Designing a minibinder against a DUF4440 domain-containing protein

The target was a DUF4440 domain-containing protein from Exiguobacterium.

Target sequence: MTLENTMHQLQESMLKGDLTQVSHLLSPEFTFIDALGRSFDAETYLDHYVDPENIRWLSRTDDFSYIDHFEDTAIQYSLTEDRFEYGTTQYVGRFRVVSVYRATTEGWKWHFGQLTSLDPS

Starting binder sequence: GLEELLEYIEAVAEGRLDPSEEEVRERFRRFYDGLEASDPSYMPKFYAAQMAQSLVIEALSLGDEERRERVEEAADVIRRAIEYVRAR

A model of the two together, with the target as the first chain:
């Protein structure tokens, strides 16, 4: 599976809340750091950011994406606008995102992600 | 938690507090500092507070009636988050 296919499937699966598919696309050592600097492993990331019992994703758009390729590692830099719901309240977040992907025998996996908020606060 | 944050916002809306922007940011910072990733409601708490904070800060530059209305919108955001969190 190519890096481009992994990135596409990851975005599609997150928008659908497909826990099984997203979990498959994460490396075992996956780490995520959110805009407050809190660290999440794969399990806690799935609970907070993917599980449709908790969050409903409305859209995610990338304004710009640049990928720096190495043999078995890729670093993606992007700007995103995320729209999502908890209950009846819609939220919007704008982020600079850095993602690291690693190649495995099963294809490319998302290994690390970090957000920086672009919203003034 | 969210209940204490709501009380603060209500006090601003009712004119019992007249904070500076720096004071508002500090109050919300204390709320964020108390959030833990292990809390299953971490995300709705964080994002509701962030939205409410933006509304309150925006309100500080408005006239009295518009300020009250905007701060009440922030209170409503927090009330909806409390209802959501309690229902889980």
């Amino acid at each position: 599976m190519t890096l481009e296919n992994t990135m596409h499937q990851l975005q599609e699966s997150m928008l659908k809340g497909d826990l099984t598919q997203v979990s498959h696309l994460l490396s075992p050592e996956f780490t995520f750091i959110d805009a407050l600097g809190r660290s999440f492993d794969a399990e806690t990331y799935l609970d907070h950011y993917v599980d449709p019992e908790n969050i409903r994703w409305l859209s995610r758009t990338d304004d710009f994406s640049y990928i720096d390729h190495f043999e078995d590692t890729a670093i993606q830099y992007s700007l995103t606008e995320d729209r999502f719901e908890y209950g009846t309240t819609q939220y919007v977040g704008r982020f600079r995102v850095v993602s690291v992907y690693r190649a495995t025998t099963e294809g490319w996996k998302w290994h690390f992600g970090q957000l920086t908020s672009l919203d003034p606060s | 938690g969210l209940e204490e944050l709501l009380e603060y916002i209500e006090a601003v809306a009712e004119g019992r507090l007249d904070p500076s922007e720096e004071e508002v940011r500090e109050r919300f910072r204390r709320f964020y500092d108390g959030l833990e990733a292990s809390d299953p409601s971490y995300m709705p708490k964080f994002y509701a507070a962030q939205m409410a904070q933006s509304l309150v800060i925006e309100a500080l530059s408005l006239g009295d009636e518009e300020r009250r209305e905007r701060v009440e919108e922030a209170a409503d955001v927090i009330r909806r988050a409390i209802e959501y969190v309690r229902a889980r």

All structures and outcomes here were computed, and none was confirmed by experiment.

1. The first variant carried P44L in the binder's third helix and was far less likely to bind, by the model, than the starting design, which served as the reference. P44 had rested against target Y86, whereas the variant could not be placed reliably on the target. Proline is compact and restrains the backbone near the start of a helix, and either property may have mattered.

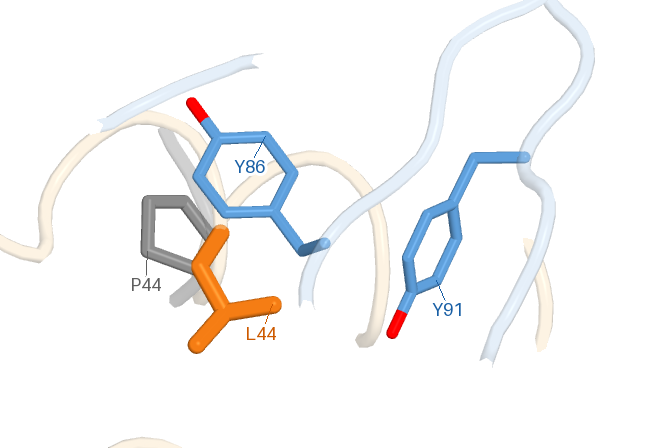
Binder edit P44L is shown near target Y86 and Y91, with the old side chain gray, the new one orange and target residues blue. The close-ups each come from a single predicted structure, whose polar contacts are dashed; a bond that most other predictions lack is treated as absent in the text.

2. L35A, in the loop before the binder's third helix, was predicted to be severely damaging. L35 had hydrogen-bonded through its backbone to target R38, and with alanine the model found no convincing complex. Alanine has the same backbone groups, so the leucine side chain perhaps helped hold the loop in shape.

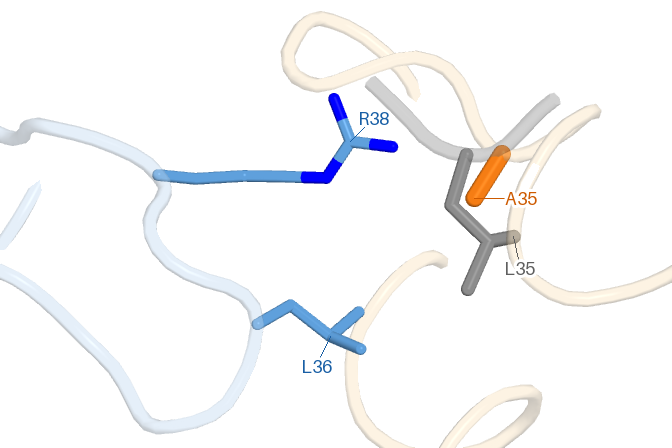
Binder edit L35A is shown with target L36 and R38.

3. With A37E, in the same loop, predicted affinity was much lower. A37 had lain against target F40 and made a backbone hydrogen bond to target H48, but the variant's placement was uncertain. A carboxylate is costly to strip of water and was probably a poor neighbor for the phenylalanine ring.

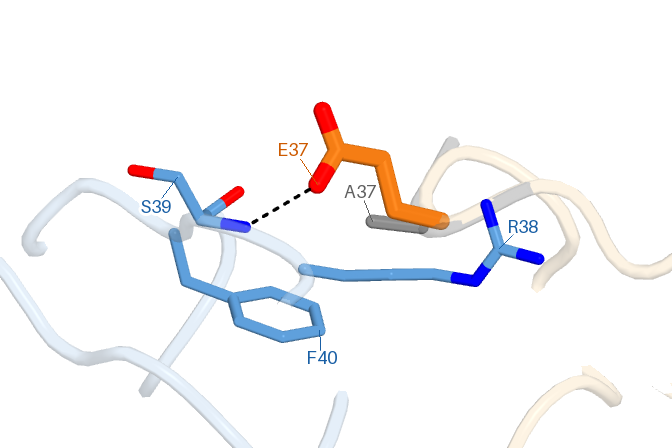
Binder edit A37E is shown with target R38, S39 and F40.

4. Y42F, in the binder's third helix, made binding far less likely, by the model. Y42 had hydrogen-bonded to target D34 while its ring lay among target D34, L36, R38, F40 and H48. The variant had no dependable binding position. Because the edit removed only a hydroxyl, the bond to the aspartate was probably an important anchor.

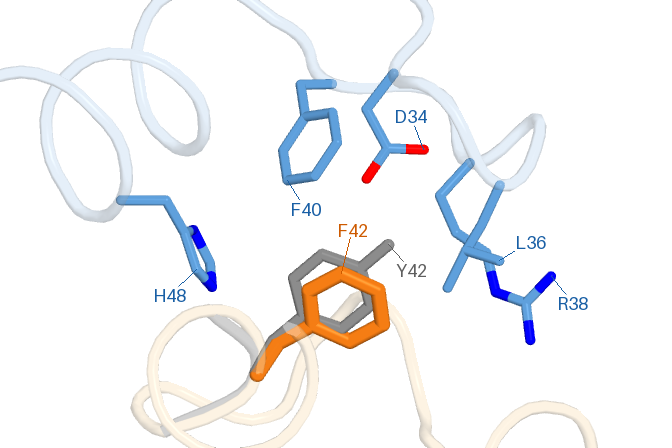
The Y42F variant is laid onto the earlier design's pose, with target D34, L36, R38, F40 and H48.

5. Predicted affinity was lower with L35R. The reference had a backbone bond from this loop position to target R38, while the variant gave no trustworthy arrangement. Repulsion between the arginines was possible, but alanine had also fared poorly, so losing leucine itself was the simpler explanation.

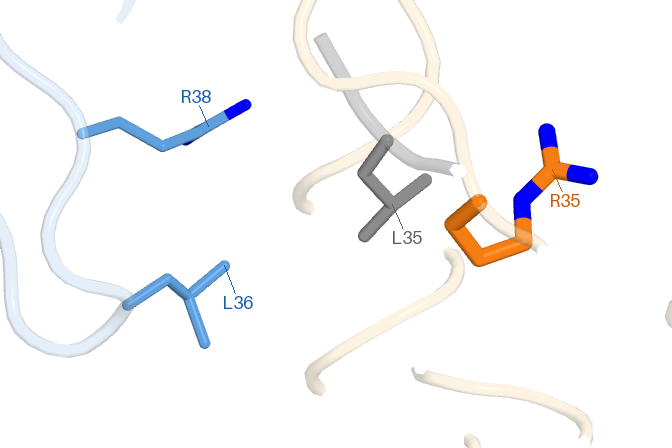
Binder edit L35R is shown with target L36 and R38.

6. R25L, in the binder's second helix, was predicted to be tolerated, with essentially no change. R25 had touched target S121 and hydrogen-bonded to its backbone, whereas leucine made no lasting contact. Chain ends are often mobile, so a bond to the target's last residue may have been worth little. The reference kept R25.

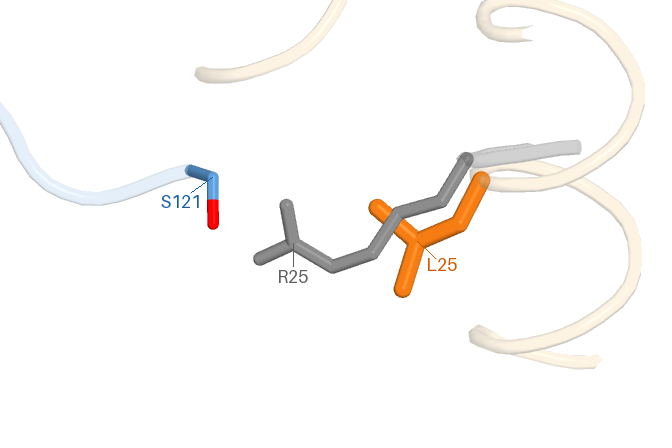
Binder edit R25L is shown with target S121.

7. P44W was predicted to be highly damaging. In place of the proline's contact with target Y86, the model offered no reliable complex. Tryptophan can stack with tyrosine, but both larger residues tried at this position fared badly, suggesting a need for proline's small size or its backbone geometry.

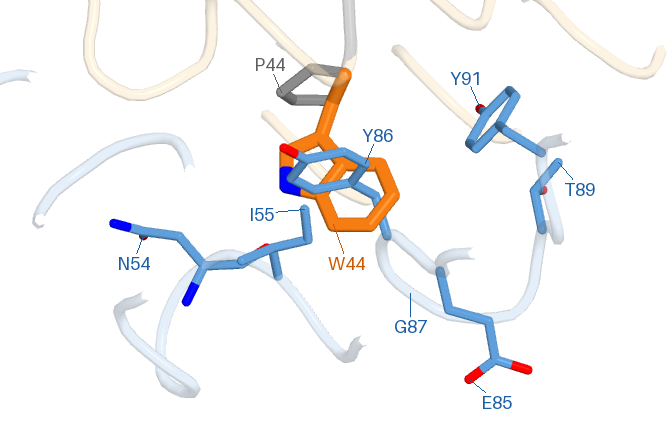
The P44W variant is laid onto the earlier design's pose, with nearby target residues including I55, Y86 and Y91.

8. The L35I variant was less likely to bind, by the model. The backbone bond to target R38 disappeared, and isoleucine made no consistent contact. Further along the binder's loop, A37 lost target F40, and both A37 and D39 lost their backbone bonds to target H48. Isoleucine is as hydrophobic as leucine but branches closer to the backbone, so side-chain shape seemed to govern how the loop lay.

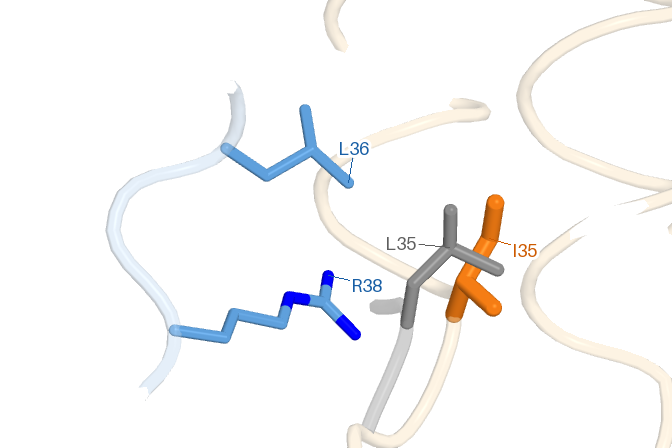
Binder edit L35I is shown with target L36 and R38.

9. With Y84D, in the binder's fourth helix, predicted affinity was much higher. Y84 had hydrogen-bonded to the backbone of target N54 and leaned on target Y86 and G87. Aspartate stayed against Y86 and formed hydrogen bonds to the target's T88 backbone, T89 and Y91. A short carboxylate plausibly suited this cluster of donors in and beside a target loop.

Elsewhere, binder S41 gained a bond to target Y86, binder M43 exchanged target Y86 for I55 and W57, and binder R25 lost its bond to target S121. This variant became the reference.

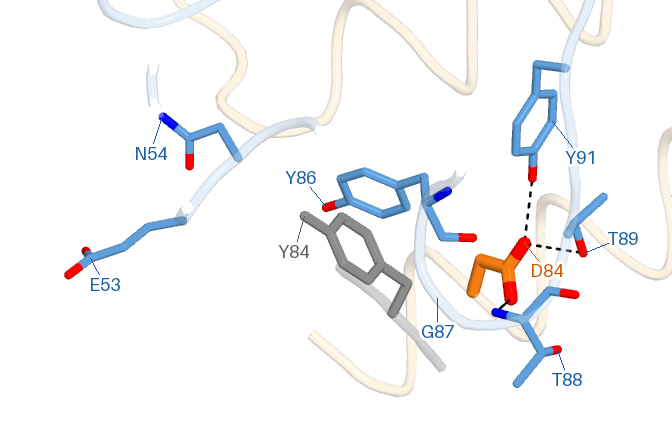
Binder edit Y84D is shown with target N54, Y86, G87, T88, T89 and Y91.

10. P40F, in the loop just before the binder's third helix, was predicted to be damaging. P40 had only grazed target Y86, and phenylalanine settled against target N54. However, binder S41 lost its bond to target Y86, and binder Y42 lost contact with target F40. The new contact apparently did not make up for disturbing its neighbors.

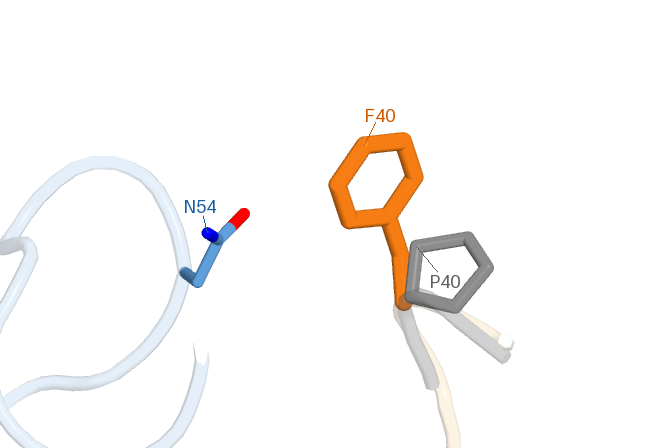
Binder edit P40F is shown with target N54.

11. Y42F, F46M and R80H together left the binder far less likely to bind, by the model. In the reference, Y42 had bonded to target D34, F46 had lain against target L36 and F95, and R80, in the fourth helix, had only brushed target T89 and Y91. No credible complex emerged. Y42F might have been sufficient, given its earlier effect alone, so the other edits could not be judged.

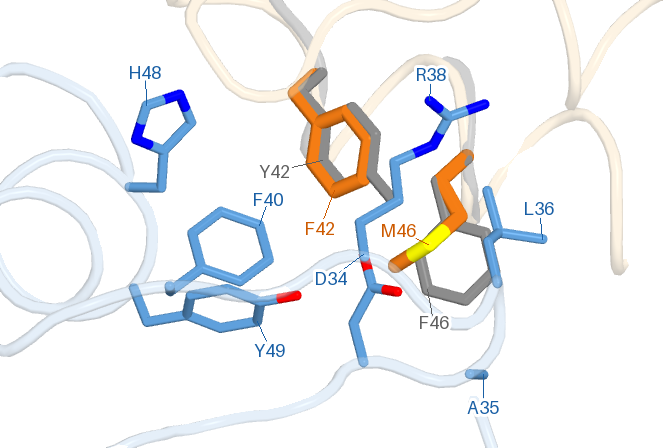
Binder edits Y42F and F46M are shown with target residues including D34, L36, R38, F40 and H48.

12. D84N lowered predicted affinity sharply. D84 had touched target Y86 and bonded to target T88, T89 and Y91, while the asparagine variant could not be positioned with confidence. Asparagine is nearly the same size, but it is neutral and swaps an acceptor oxygen for a donor. The site therefore appeared to need the carboxylate itself.

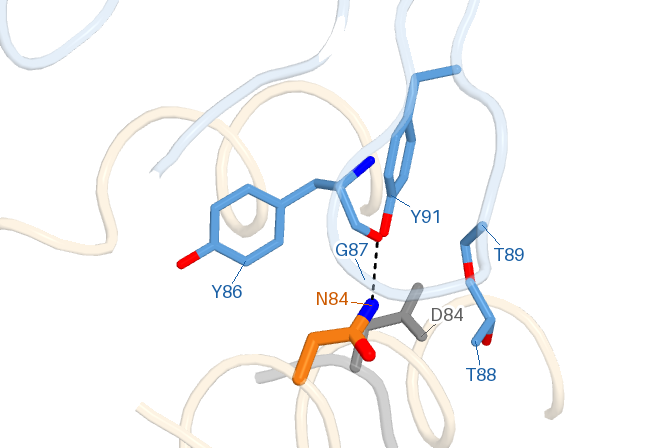
Binder edit D84N is shown with target Y86, G87, T88, T89 and Y91.

13. The combination of D39V, A48W and E58R was predicted to be very damaging. Binder D39, in the loop, had been only marginally in contact with target H48, as had E58, in the third helix, with target P120. A48, in that same helix, had sat against target Y91. The variant's binding position was unresolved. Crowding by tryptophan was a plausible cause, but no edit was tested separately.

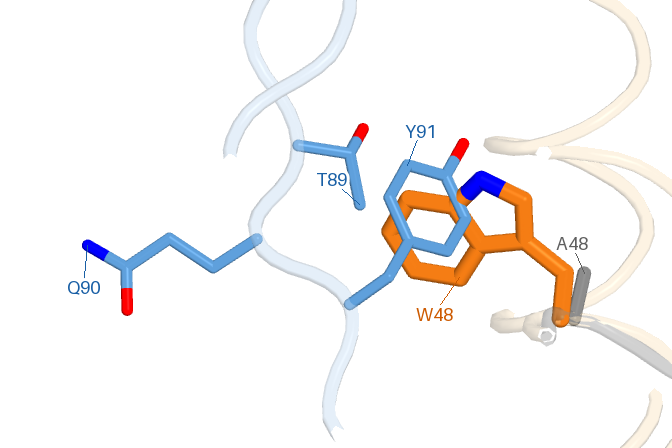
The variant containing A48W is laid onto the earlier design's pose, with target T89, Q90 and Y91.

14. Q50M, in the binder's third helix, made binding more likely, by the model. Glutamine had hydrogen-bonded to target S117, whereas methionine lay against target F95. Binder F46 gave up target F95 and gained target D34, binder Y42 no longer pressed against D34, and binder S41 lost its bond to target Y86. Covering an aromatic ring with a flexible nonpolar side chain seemed to be worth more than the polar contacts. This variant became the reference.

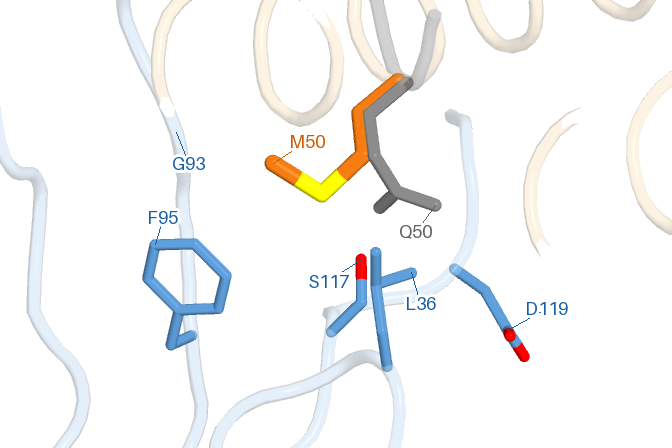
Binder edit Q50M is shown with target L36, G93, F95, S117 and D119.

15. A37I, M43I and D76E together were predicted to be tolerated, leaving the design about level with the reference. In the loop, I37 kept alanine's contact with target F40 and backbone bond to target H48, and also reached target R38. In the third helix, I43 kept methionine's contacts with target Y49 and F84 but traded I55 and W57 for H48. Position 76, in the fourth helix, made no stable contact before or after.

Binder D33 and S41 gained bonds to target R38 and Y86, respectively. Binder Y42 took over the packing on target D34 from F46 but lost target L36 and H48. Gains and losses may have cancelled, and the edits were not kept.

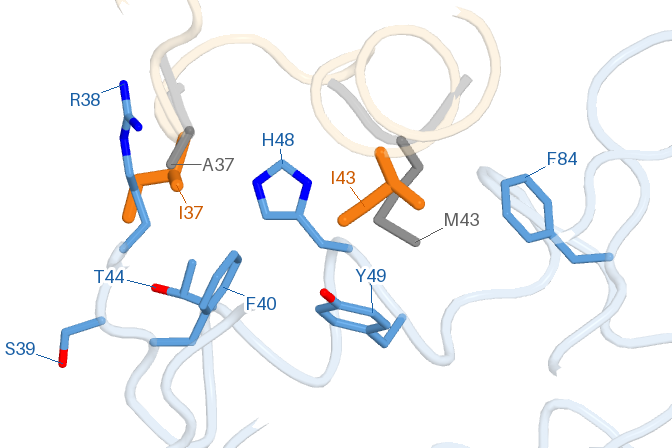
Binder edits M43I and A37I are shown with target R38, F40, H48, Y49 and F84.

16. Predicted affinity fell steeply with L35K. The loop's backbone bond to target R38 gave way to a glancing contact, and binder F46 lost target D34. Small, branched and positively charged replacements had now all been unfavorable, consistent with leucine having a particular role in supporting the loop.

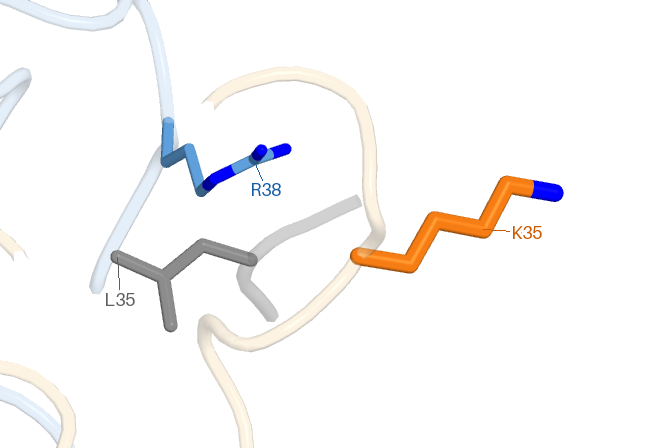
Binder edit L35K is shown near target R38, with the old binder laid onto the new pose.

17. A37I, M43I and A81L together were predicted to be advantageous. The isoleucines made the same contacts as in variant 15. In the fourth helix, A81 had touched only target Y91, while leucine reached both Y86 and Y91. Binder P40 gained a backbone bond to target N54, and binder P44 exchanged target Y91 for F84. Binder Y42 again gained packing on target D34 and lost L36 and H48.

The comparison with variant 15 pointed to leucine filling space beside the tyrosines, although that variant also carried D76E and A81L was never tested alone. All three edits were kept.

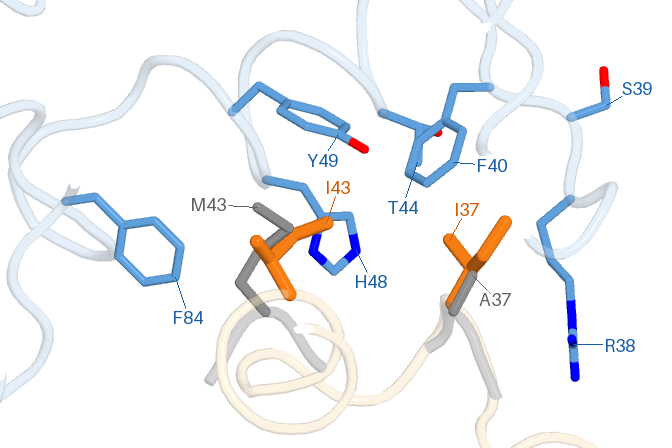
Binder edits M43I and A37I are shown with target residues including R38, S39, F40, H48, Y49 and F84.

Variant 17 was the best design overall, carrying A37I, M43I, Q50M, A81L and Y84D. Its interface was modelled with confidence, and its predicted affinity was much higher than that of the starting design.

Final binder sequence: GLEELLEYIEAVAEGRLDPSEEEVRERFRRFYDGLEISDPSYIPKFYAAMMAQSLVIEALSLGDEERRERVEEAADVIRRLIEDVRAR

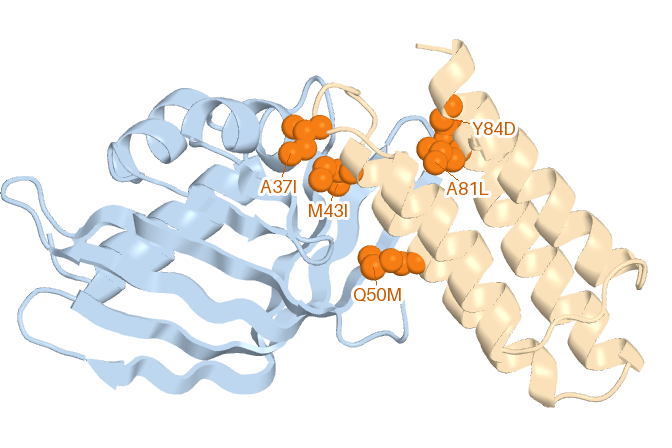
The whole final complex is shown with the target pale blue, the binder pale orange and side chains that differ from the start as orange spheres.

The predictions favored nonpolar cover for the target's aromatic residues, held in place by specific hydrogen bonds. Binder I43, P44, F46, Y47, A48, M50, M51 and L81 covered target Y49, F84, Y86, Y91 and F95, though several of these positions were never varied alone. The polar anchors were a carboxylate at binder position 84, facing target T88 and T89, and a tyrosine hydroxyl at 42, facing target D34. In the binder's loop, which bonded through its backbone to target R38 and H48, the predictions favored leucine at 35 and accepted alanine or isoleucine at 37. Binder R25 appeared dispensable.

The model disfavored replacing either anchor with a near look-alike, putting glutamate at binder position 37, exchanging the prolines at 40 and 44 for bulky residues, and every substitution tried for binder L35.